The starting design is a 66-residue helical minibinder against an aryl-sulfate sulfotransferase from Hyphomicrobiales, possibly just one domain of it.

Target: MKTAIIKRSIVLDGHKTSVSLENEFWDGLREIAERNRANVSSLVRQIDHERKAGNLSSAIRVYVFNHFRARNKSEQPAAVEQPVRQPALSA

Starting design: SSEEDLREFRRAVEEYEREPTPELLERASAYADRFIERMQEDDADEELEEAYTELFAAFLRLLRRQ

The two are predicted to dock like this:
Amino acid sequence: MKTAIIKRSIVLDGHKTSVSLENEFWDGLREIAERNRANVSSLVRQIDHERKAGNLSSAIRVYVFNHFRARNKSEQPAAVEQPVRQPALSA
Amino acid sequence: SSEEDLREFRRAVEEYEREPTPELLERASAYADRFIERMQEDDADEELEEAYTELFAAFLRLLRRQ
Repeated sequence: MKTAIIKRSIVLDGHKTSVSLENEFWDGLREIAERNRANVSSLVRQIDHERKAGNLSSAIRVYVFNHFRARNKSEQPAAVEQPVRQPALSA
Repeated sequence: SSEEDLREFRRAVEEYEREPTPELLERASAYADRFIERMQEDDADEELEEAYTELFAAFLRLLRRQ
């Protein structure tokens, strides 16, 4: 099995909320929290407060994904700038 | 079709895995964005959601490898 979905309860503003995420997203949340010197619950609370649409799990996935996507754009290889927008060589 | 979209997403992630360039990141990300929007709409298609989620998790794993 390449991916497991883990359900956890998180206390948000005095109430329990269930969150179901793939292991990779839980790992990503932990890494972000560590870098921010925070914990997962506080990060989820922030995401929940800023959420506009969708359920909380989906909002978390978007948040985590965007964080690491943005990091990868910022940490491009050192050889030269590579903001190339050339389409892939699709057949 | 949902099957075609899944195949294209998988290919884009695999291409990024081979050569993690900004261009390929944007391509794979565009497919991921379509799936993210569907997930926020409480879609009931469990088979497609499971397949997309597996690829989505694999893609995140690649992004975290730094």

The binder sits on the target with helices 2 and 3. Its Ala32, Phe56, Phe59, Leu60 and Leu63 cover a hydrophobic patch around the target's Phe25, Phe65 and Phe68. Around these, binder Glu26, Asp33, Arg61 and Arg64 form salt bridges with target Lys73, Arg69, Glu24 and Glu31, respectively.

Each round mutates the best design so far, called the parent. Both the structures and the effect of each mutation on binding are computed, not measured.

## Round 1: E54Q

With E54Q the modelled interface improves, and this design becomes the parent. The new glutamine on helix 3 rests against target Lys2 just as the glutamate did, while binder Ser29 loses its contact with target Arg69. These contacts do not explain the gain.

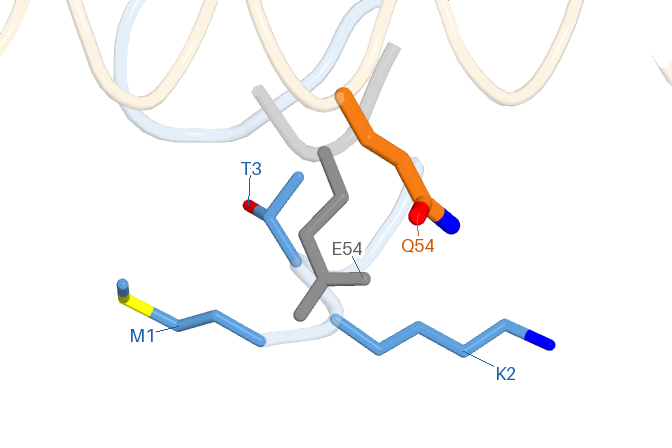
E54Q, with the old side chain in gray, the new one in orange, and target Met1, Lys2 and Thr3 in blue. Each close-up shows one of several predicted models, with close polar atoms joined by dashes; the discussion ignores those that don't recur across predictions.

## Round 2: L63H

The modelled interface deteriorates with L63H. Leu63, near the end of helix 3, lies against target Phe65, Phe68, Arg69 and Asn72, with a backbone hydrogen bond to Asn72. Histidine only grazes Asn72, and the binder shifts, gaining some contacts but pulling its Ala32 and Ile36 off target Phe65. A polar ring is probably a poor match for this largely hydrophobic site.

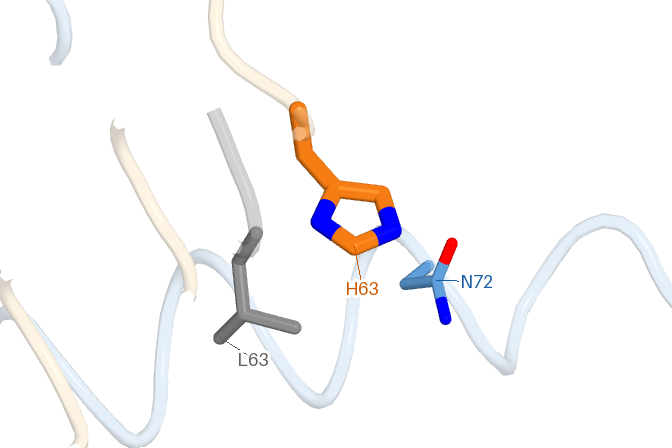
L63H beside target Asn72, with the old binder overlaid on the new pose.

## Round 3: F56W+L63R

F56W+L63R makes the modelled interface deteriorate sharply. In the parent, Phe56 meets target Phe25 and Leu63 covers target Phe65 and Phe68. The mutant cannot be placed reliably, so there are no new contacts to read. Extra bulk at 56 and a charge at 63 could each disrupt the packing, but their effects cannot be separated.

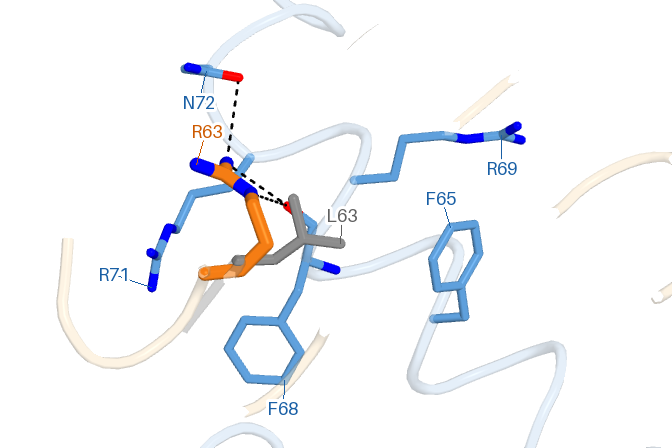
L63R with target Phe65, Phe68, Arg69, Arg71 and Asn72.

## Round 4: L25F+F56L

The modelled interface improves with L25F+F56L, and both mutations join E54Q in the parent. On helix 2, Leu25 only brushed target Asn72 and Gln76, whereas phenylalanine lies against Arg69, Asn72 and Lys73. On helix 3, Leu56 keeps the contact with target Phe25 and adds Phe65, which binder Leu60 now reaches too.

The larger ring plausibly closes a gap at the edge, while the smaller leucine may nest better between the target's aromatics. Either or both could account for the gain.

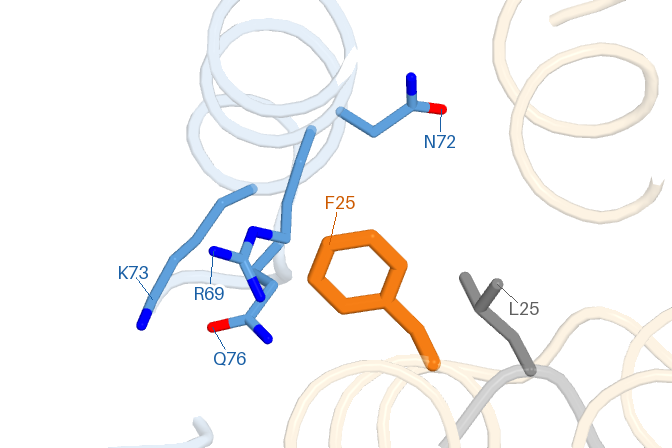
L25F with target Arg69, Asn72, Lys73 and Gln76.

## Round 5: R61K

R61K leaves the modelled interface about the same, so the parent stays. Binder Arg61, on helix 3, forms a salt bridge with target Glu24, which the shorter lysine scarcely reaches. That bridge appears to contribute little.

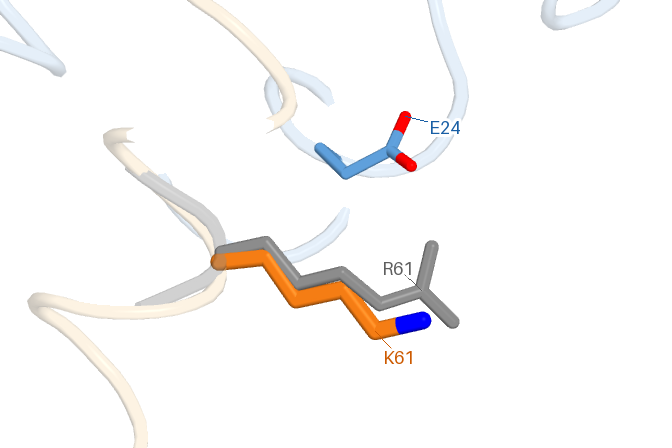
R61K next to target Glu24.

## Round 6: D42G

D42G has no appreciable effect on the modelled interface and is not kept. Position 42 is in a binder loop, where neither aspartate nor glycine makes lasting contact with the target.

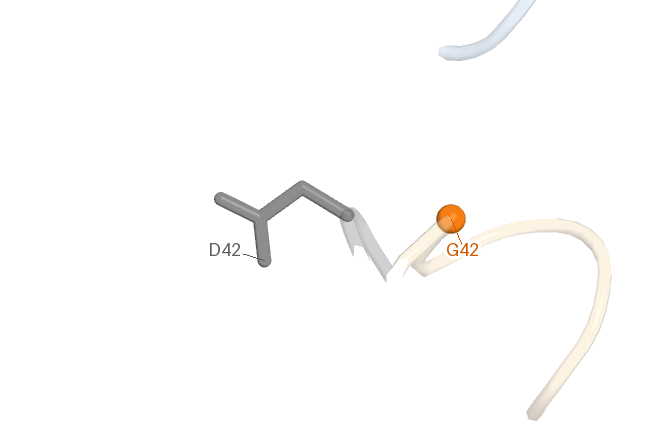
D42G, with the old binder overlaid on the new pose and no target residue near enough to show.

## Round 7: L60F+Q66I

Under L60F+Q66I the modelled interface deteriorates badly. Phe60 touches the same target residues as Leu60 did: Glu24, Phe25, Val64, Phe65 and Phe68. At the binder's C-terminus, Ile66 makes fuller contact with target Asn72 than glutamine did.

However, binder Ala57, Leu63 and Arg64 lose touch with target Glu24, Phe68 and Gly28, respectively. This suggests that the larger ring props helix 3 away from the surface, although Q66I may share the blame.

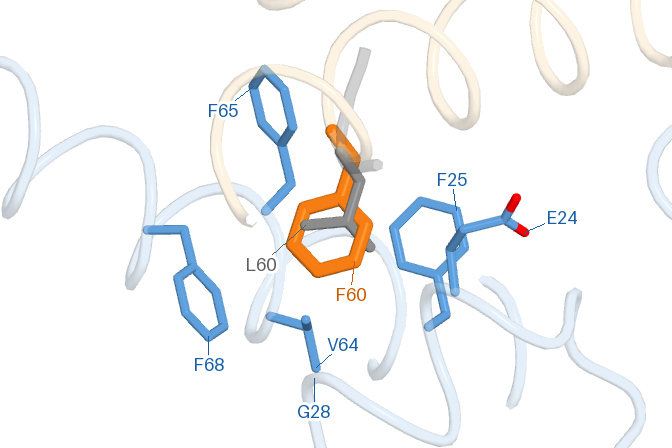
L60F among target Glu24, Phe25, Gly28, Val64, Phe65 and Phe68.

## Round 8: A32M

A32M causes a large deterioration in the modelled interface. Ala32 on helix 2 sits directly against target Phe65. Methionine keeps that contact and reaches Val62, and helix 3 picks up contacts with target Glu22. Meanwhile, binder Ile36 comes off target Phe65 and binder Leu63 off target Arg69. The likely cause is crowding in a space that alanine already fills.

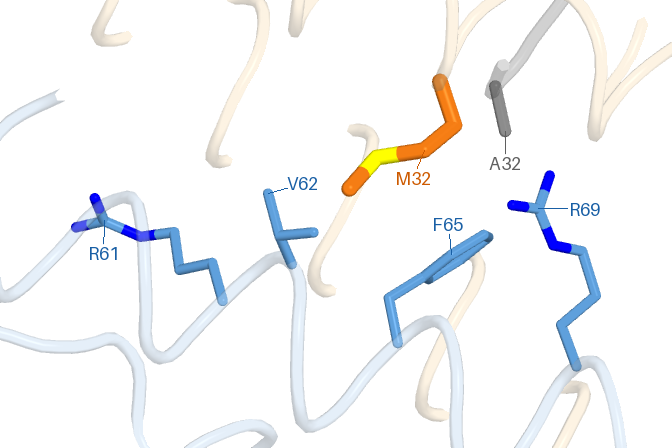
A32M with target Arg61, Val62, Phe65 and Arg69.

## Round 9: T53M+Q54T

The modelled interface deteriorates with T53M+Q54T. On helix 3, Met53 retains threonine's contact with target Arg61 and adds Glu22. In the current parent, Gln54 hydrogen-bonds to the backbone of target Thr3, but the shorter Thr54 only skims Met1 and Thr3. The backbone hydrogen bond from binder Ser29 to target Arg69 also goes. The lost bonds may outweigh the added packing, though neither mutation is tested alone.

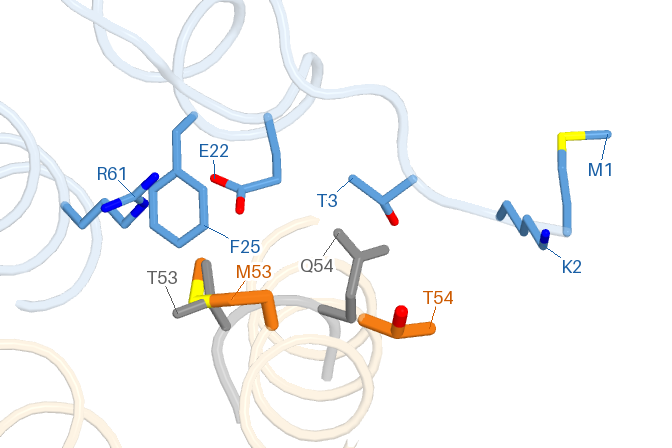
T53M+Q54T with target Met1, Lys2, Thr3, Glu22, Phe25 and Arg61.

## Round 10: R61M

With R61M the modelled interface holds steady, and the parent is retained. Methionine leans on target Glu24 but cannot form arginine's salt bridge. As in round 5, the charge pair seems dispensable, perhaps because water competes for it.

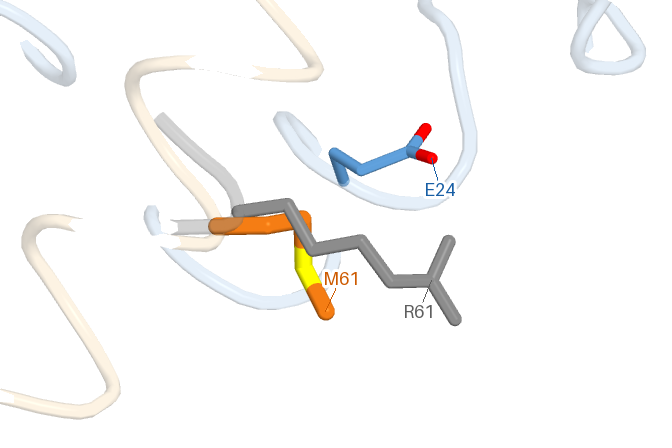
R61M next to target Glu24.

## Round 11: D33S

D33S makes little difference to the modelled interface and is not carried forward. The salt bridge from helix 2 to target Arg69 becomes a hydrogen bond from serine. A neutral polar partner apparently serves this arginine about as well as a charged one.

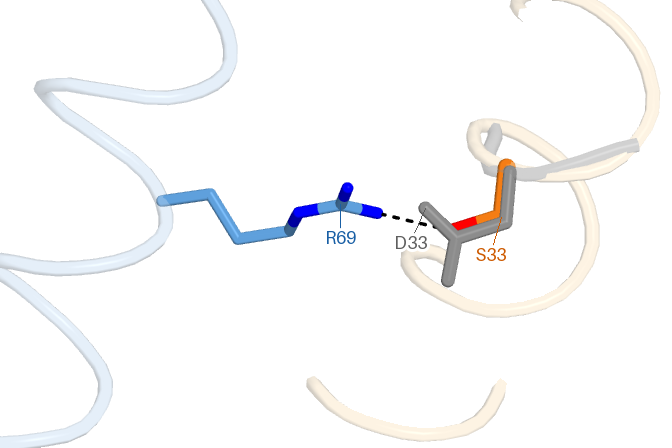
D33S next to target Arg69.

## Round 12: S1Y+L56Y

The modelled interface deteriorates severely with S1Y+L56Y. Binder position 1 has no persistent target contact before or after, so suspicion falls on 56, without proof. Leu56 touches both target Phe25 and Phe65, while tyrosine keeps only Phe25. Its bulk and its hydroxyl, which is costly to bury without a partner, may both suit this patch poorly.

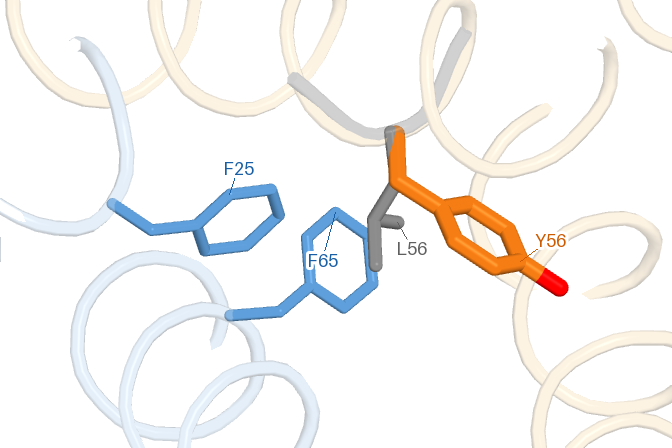
L56Y with target Phe25 and Phe65.

## Round 13: Q54R

After Q54R the modelled interface is essentially unchanged, so Gln54 stays. Arginine still rests on target Thr3 but gives up the hydrogen bond to its backbone. That bond alone is therefore unlikely to explain round 9. Keeping contact with the target's N-terminal segment may matter more.

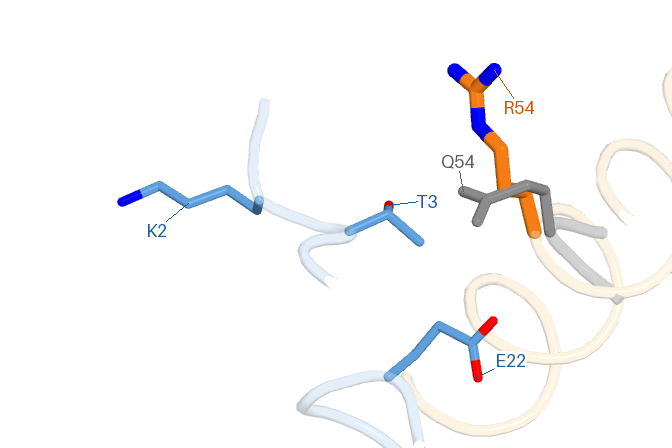
Q54R with target Lys2, Thr3 and Glu22.

## Round 14: L60V+R64M

L60V+R64M leaves the modelled interface roughly level, and neither mutation is kept. Val60 holds target Phe25 and Phe65 but no longer reaches Glu24, Val64 or Phe68. Met64 preserves arginine's packing on target Asp27, Gly28 and Phe68, loses the Glu31 salt bridge, and adds a backbone hydrogen bond to Arg71.

Set beside round 7, this hints that position 60 tolerates shrinking better than growing, though one mutation could be compensating for the other.

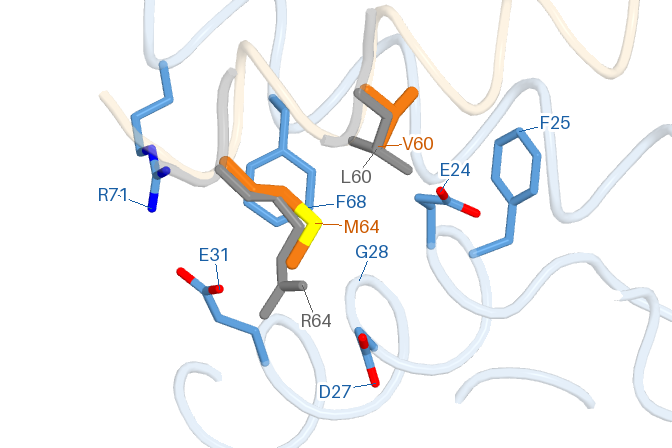
L60V+R64M with target Glu24, Phe25, Asp27, Gly28, Glu31, Phe68 and Arg71.

## Round 15: E4R+E26R

The modelled interface hardly moves with E4R+E26R, and the parent stands. Position 4 on helix 1 has no stable target contact in either form. On helix 2, Arg26 forfeits glutamate's salt bridge with target Lys73 and its contact with Gln82, so this charge pair also looks expendable.

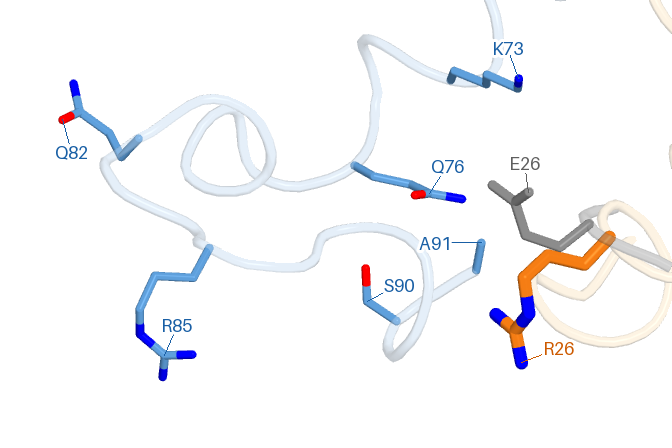
E26R with target residues including Lys73, Gln76, Gln82 and Arg85.

## Round 16: P22S

P22S yields much the same modelled interface and is not adopted. Pro22, at the start of helix 2, lightly touches target Gln76 and Pro77. Serine forms a hydrogen bond to Gln76, but such a peripheral bond probably offers little over bonding to water.

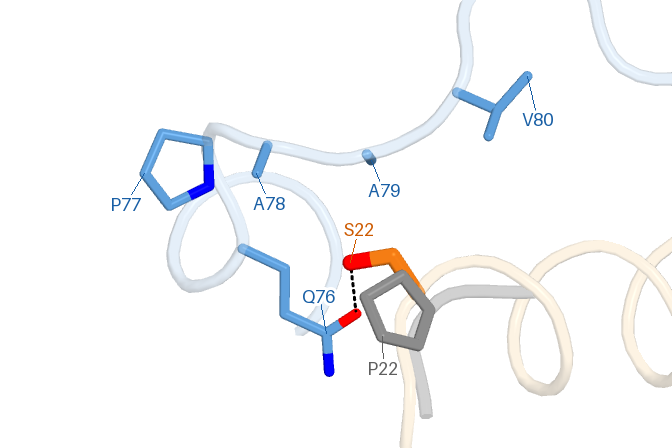
P22S with target Gln76, Pro77, Ala78, Ala79 and Val80.

## The best design and what the target wants

The best design is the parent from round 4, carrying L25F+E54Q+F56L. Its modelled interface is greatly improved over the start and is predicted with confidence.

Final design: SSEEDLREFRRAVEEYEREPTPELFERASAYADRFIERMQEDDADEELEEAYTQLLAAFLRLLRRQ

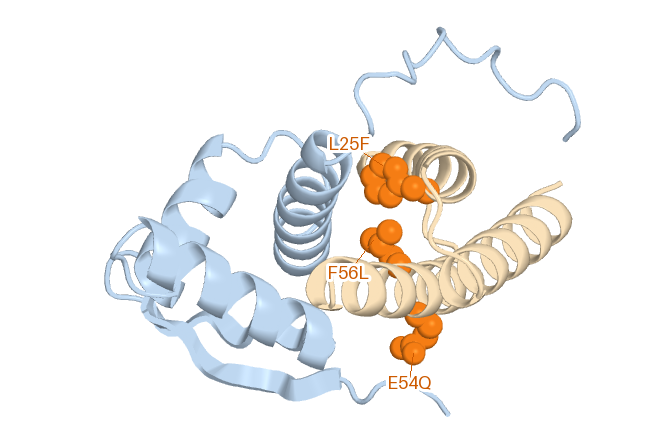
The final complex, with the target in pale blue, the binder in pale orange and the side chains of L25F+E54Q+F56L as orange spheres.

The predictions favor a closely fitted hydrophobic face over the target's Phe25, Phe65 and Phe68. On the binder, that means a small residue at 32 and aliphatic side chains at 56, 60 and 63, flanked by Ile36 and Phe59. The evidence is cleanest for Ala32 and Leu63, each of which is tested by a single mutation. Leucine at 56 and phenylalanine at 25 are favored as a pair. At 54, glutamine does better than glutamate, and arginine does about as well as glutamine.

The rim is more forgiving. Designs lacking the salt bridge from binder position 26, 33, 61 or 64 show little predicted change, and an extra hydrogen bond at 22 brings no clear gain. The things to avoid, going by the predictions, are added bulk at 32, polar or charged residues at 63, and probably large aromatics at 56 and 60. When a side chain gains contacts on this target, check what its neighbors lose.